Q: A phenylalanine sits on a strand of the tail fiber protein from Zobellviridae, with a two-helix minibinder modelled across it. These are the sequences.

Target: MADTLHSSLTGSDLHESKGASSASSGQVAIANGAGAAVFGFLAYSQLTGTPTQPAFSLNGGTVATAPLVKVYTTTASSGQWSVAPTGFTTIWGVFATALDAANPTVATVATVSTSTITGKNVLTNSVTPTGTQATQVLVIGV

Starting binder: SEAEERRRALIQLELQKLEIKLQFLTQIINYYAGRPNDPENQRMLDEQYNQTAERIAALRAAL

What kind of evidence do we have?

A: All structures and binding outcomes here are computational predictions, and none has been measured. Each mutant is built on the current lead and compared with it.

Q: In the binder's first helix, F24 rests on target F56, F95 and I140, and N30 on target P54. What does F24M/N30A do?

A: It is predicted to be neutral, so the starting design stays. The mutant's placement is too uncertain to explain why.

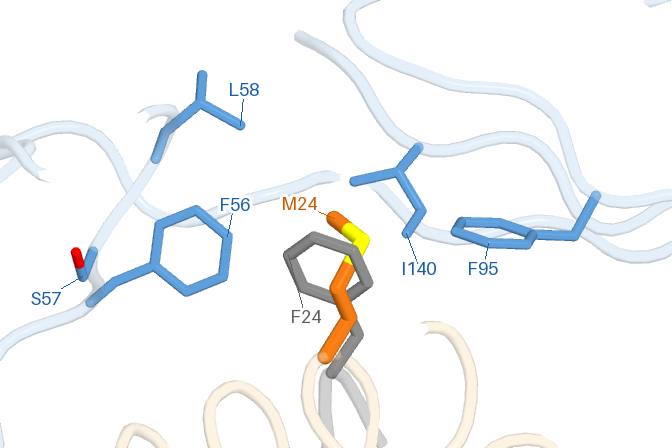
F24M near target F56, F95 and I140, with the old side chain gray, the new one orange and target residues blue. Throughout, dashed lines are the polar contacts of just the one model drawn; some don't hold up in repeat predictions, and the text doesn't count them.

Q: R6 hydrogen-bonds to the target backbone at T124 and S126, and R55, in the second helix, does so at D100. How about R6K/R55Q?

A: It ranks lower, with no dependable binding geometry. Either replacement may lack arginine's reach and multiple hydrogen-bond donors.

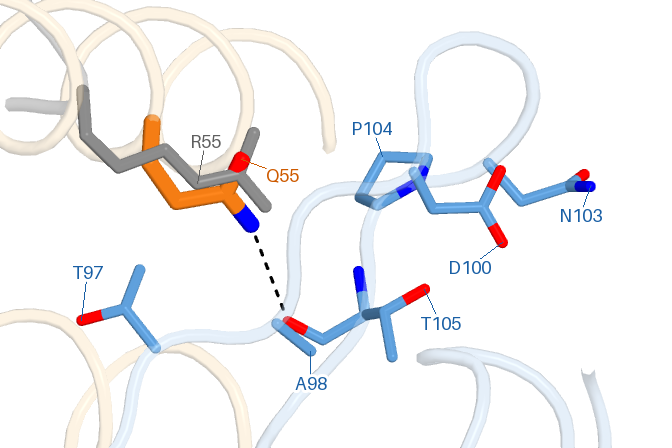
R55Q with target T97, A98 and D100.

Q: Next is K17I/Q51H. K17 bonds to the target backbone at A96 and A107, and Q51 to target Q136.

A: This mutant is inferior by the score. Its contacts are uncertain, though isoleucine's side chain cannot supply lysine's hydrogen bonds.

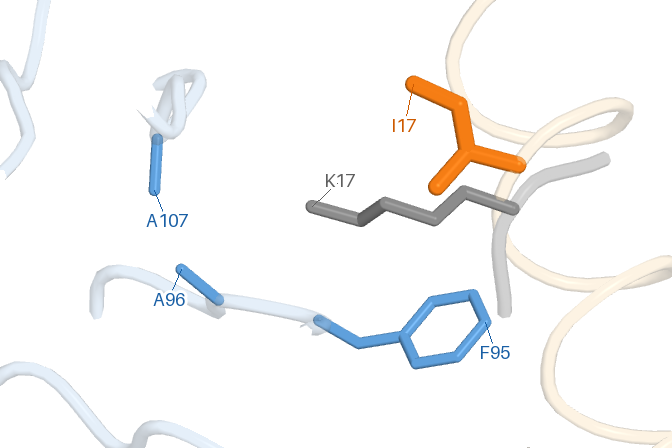
K17I with target F95, A96 and A107.

Q: I20 lies against target F95, and L59 against target P104. What happens with I20E/L59R?

A: It ranks far higher and becomes the current lead. E20 only grazes F95. R59 keeps the P104 contact, forms a salt bridge with target D100 and bonds to the T105 backbone, while binder R55 also pairs with D100. Positive charge around that aspartate probably helps, though neither change is tested alone.

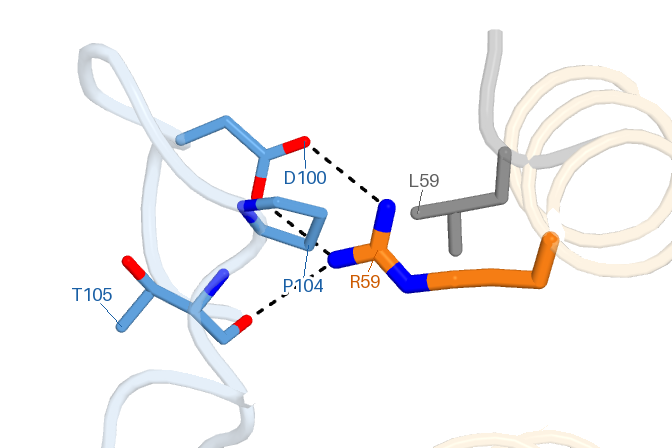
L59R with target D100, P104 and T105.

Q: F24 now touches target L58, F95 and I140, while N41, in the second helix, has no consistent partner. And F24M/N41F?

A: The pair is predicted to be beneficial and is carried forward. M24 keeps F95 and I140, and F41 settles on target V69, as does binder L45. Covering that nonpolar valine may help, but the earlier F24M mutant differs in other ways and cannot settle the credit.

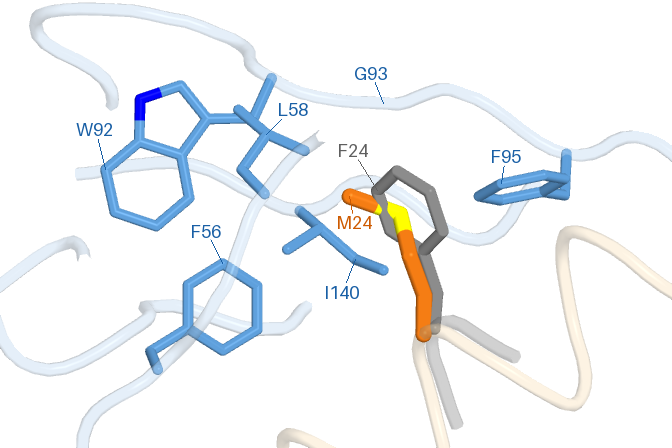
F24M with target L58, F95 and I140.

Q: What of R7D/Y32M? R7 leans on target T124, while Y32 lies on target P67 and bonds to its backbone.

A: It ranks far lower. D7 hardly reaches the target, M32 has no stable contact, and binder R6 loses backbone bonds to target L123 and S126. The binder's grip seems to loosen in both places.

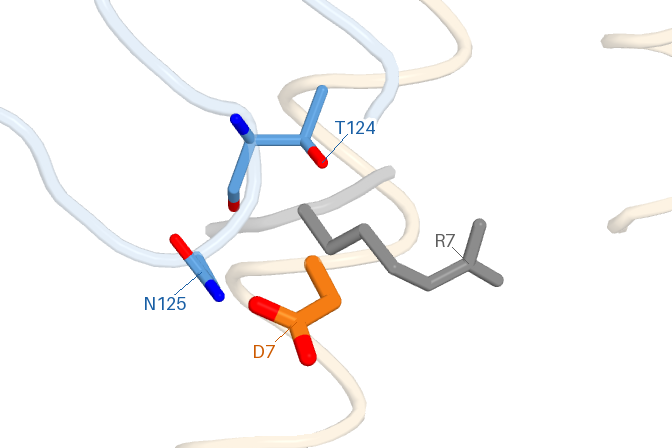
R7D with target T124 and N125.

Q: R6 bonds to the backbone of target L123, T124 and S126. R55 bonds to that of target A98 and T105 and pairs with D100. How does R6Q/R55K fare?

A: By the score, it is inferior. Q6 has no lasting contact, and K55 keeps the salt bridge and A98 bond but loses T105. Arginine's branched tip may matter as well as its charge.

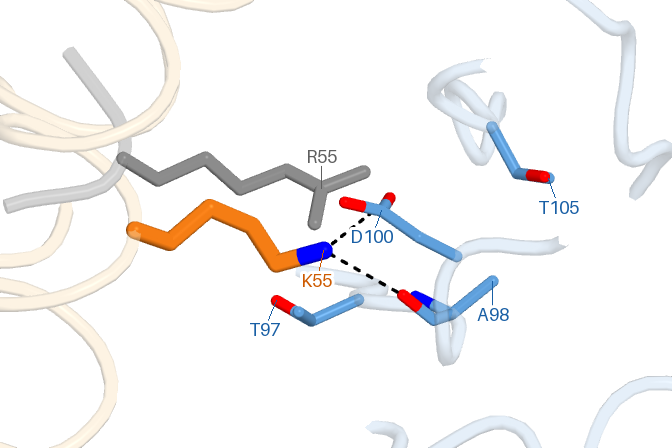
R55K with target A98, D100 and T105.

Q: R6W/E14W replaces that same R6, along with E14, which touches target V106. What follows?

A: It is predicted to be strongly deleterious. No reliable arrangement emerges, so poor accommodation of the bulky rings is only a guess.

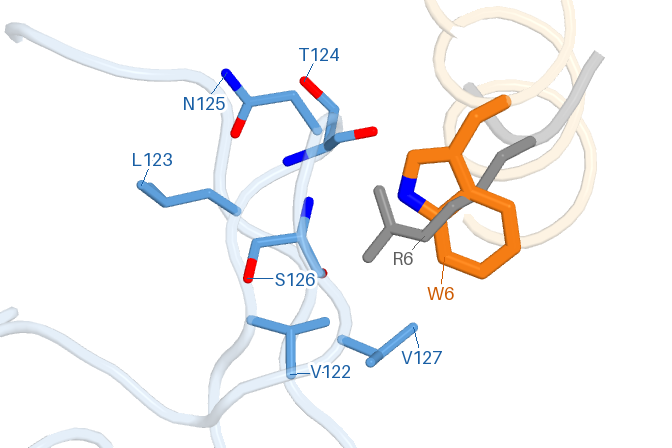
R6W with target L123, T124, S126 and V127.

Q: E20 just brushes target F95, while R59 engages target D100 and the T105 backbone. What about E20Q/R59Y?

A: This ranks much lower. Q20 remains peripheral, and Y59 merely rests on target P104. Both binder salt bridges to D100 disappear, including R55's, again suggesting that this region favors positive charge.

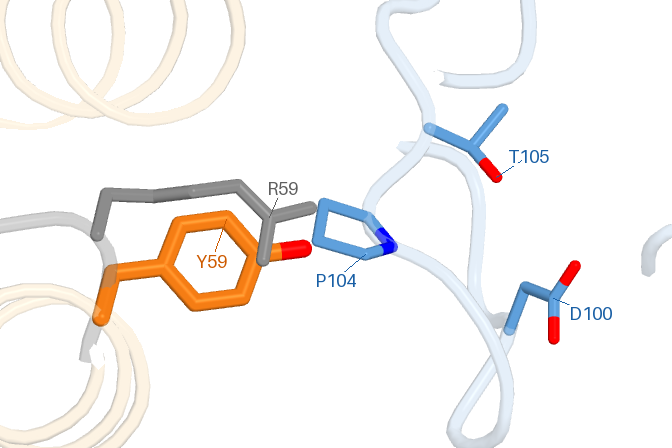
R59Y with target D100, P104 and T105.

Q: L25 meets target L138, and Y32 holds target P67. Where does L25F/Y32W land?

A: It is far inferior by the score. Both side chains grow and might crowd the interface, but the structure is too uncertain to show that.

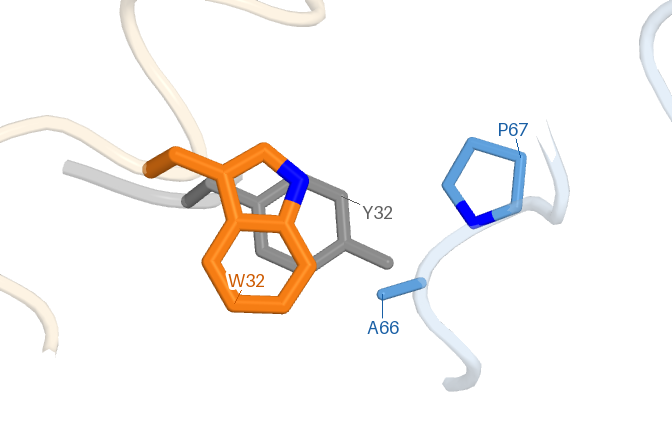
Y32W with target A66 and P67.

Q: Consider L10P/Q48R. L10 contacts target T124, while Q48 touches target V71 and bonds to Q136.

A: The prediction is strongly deleterious, without a trustworthy placement. Proline lacks the backbone NH needed within a helix and may distort the first one. R48's part is unknown.

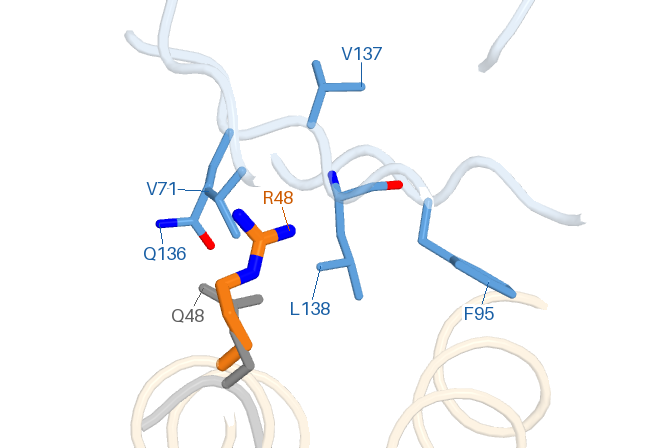
Q48R, laid onto the earlier design's pose, with target V71, Q136 and L138.

Q: E14Q/R55M alters the residue on target V106 and the arginine linking target A98, D100 and T105. What is the result?

A: It ranks far below the current lead. Q14 gains a bond to the T105 backbone, but M55 retains only contact with target T97. Losing the arginine's polar network is a plausible cause, although binder R6 also sheds bonds.

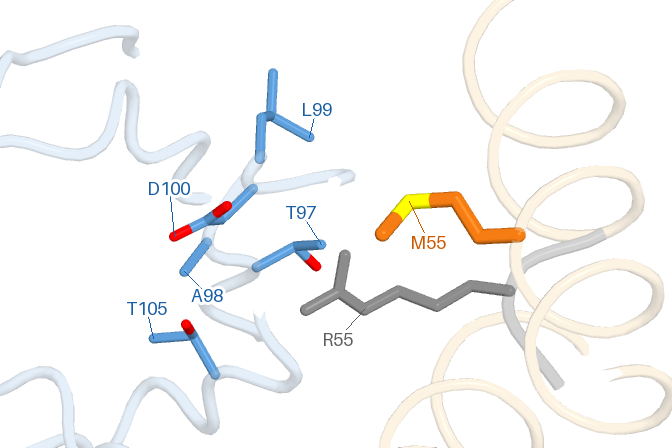
R55M with target T97, A98, D100 and T105.

Q: Q27 touches target F56 and bonds to the S57 backbone, and F41 covers target V69. How does Q27R/F41W compare?

A: The score makes it much inferior. R27 keeps F56 but loses S57, while W41 stays on V69 and adds a backbone bond. The lost S57 bond may matter, but these contacts don't clearly explain so large a drop.

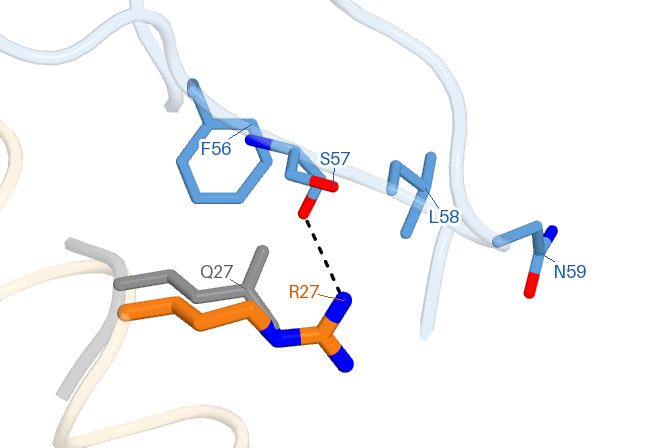
Q27R with target F56 and S57.

Q: L25 sits on target L138, and Y31 on target A66 and P67. What comes of L25Y/Y31F?

A: It is predicted to be highly deleterious. Both positions keep their partners, and F31 adds target F56, yet binder I28 and Y32 stop packing against P67, and M44 leaves target V69. A larger ring at position 25 may displace its neighbors, which would also fit the L25F mutant.

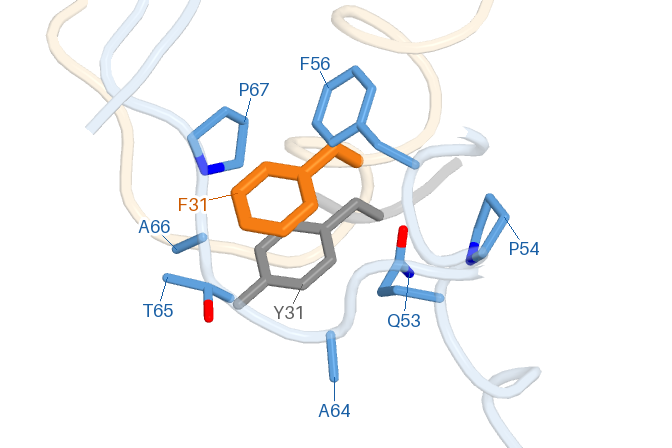
Y31F with target F56, A66 and P67.

Q: L18 scarcely meets target T97, and M24 touches target F95 and I140. What does L18Q/M24W do?

A: It ranks higher and becomes the current lead. Q18 hydrogen-bonds to T97, as binder K21 does once more. W24 keeps both partners and extends to target L58, W92 and G93. The broad ring probably fills this largely nonpolar patch better, while the amide suits threonine's hydroxyl. Their separate contributions are unknown.

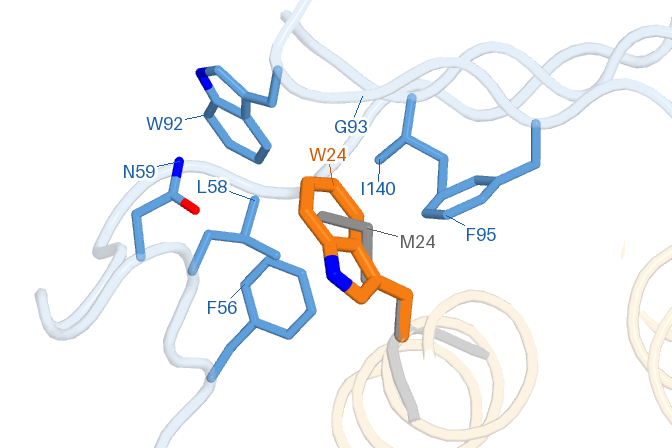
M24W with target L58, W92, G93, F95 and I140.

Q: F41 lies on target V69, and Q51 is only just in contact with target Q136. And F41L/Q51E?

A: The ranking is about the same, so the current lead stays. L41 and E51 only skim those partners, and binder L45 leaves V69. Close packing at position 41 therefore seems dispensable here, unless E51 compensates.

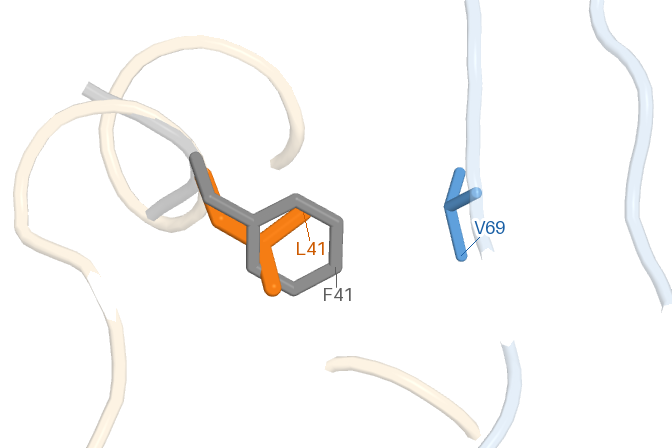
F41L with target V69.

Q: Which design is best overall?

A: The one carrying L18Q/I20E/F24W/N41F/L59R. It ranks far above the start, and its interface is predicted with confidence.

Final binder: SEAEERRRALIQLELQKQEEKLQWLTQIINYYAGRPNDPEFQRMLDEQYNQTAERIAARRAAL

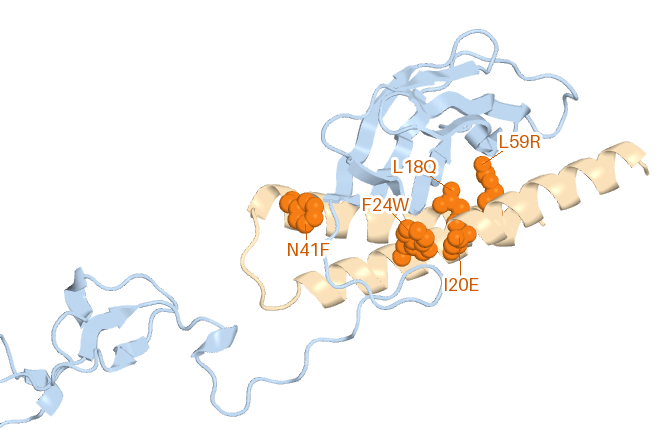
The final complex, with the target pale blue, the binder pale orange and side chains that differ from the start as orange spheres.

Q: What does this target want from a binder?

A: The predictions favor a nonpolar center with polar anchors. In the center, binder W24 offers a broad ring to target L58, W92, F95 and I140, while L25 covers L138 and I28 meets F56 and V69. Tyrosines at binder positions 31 and 32 lie against target P67. Binder position 41, beside target V69, appears to accept phenylalanine or leucine.

For anchors, they favor binder R55 and R59 around target D100, and R6 along the target's T124 to S126 backbone. Binder Q18 and K21 offer hydrogen bonds to target T97, and Q27 to the S57 backbone.

Since the changes come in pairs, the cautions are inferences too. The predictions argue against replacing those arginines, even with lysine, putting aromatic rings at binder position 25, replacing Y32, or placing proline within the first helix.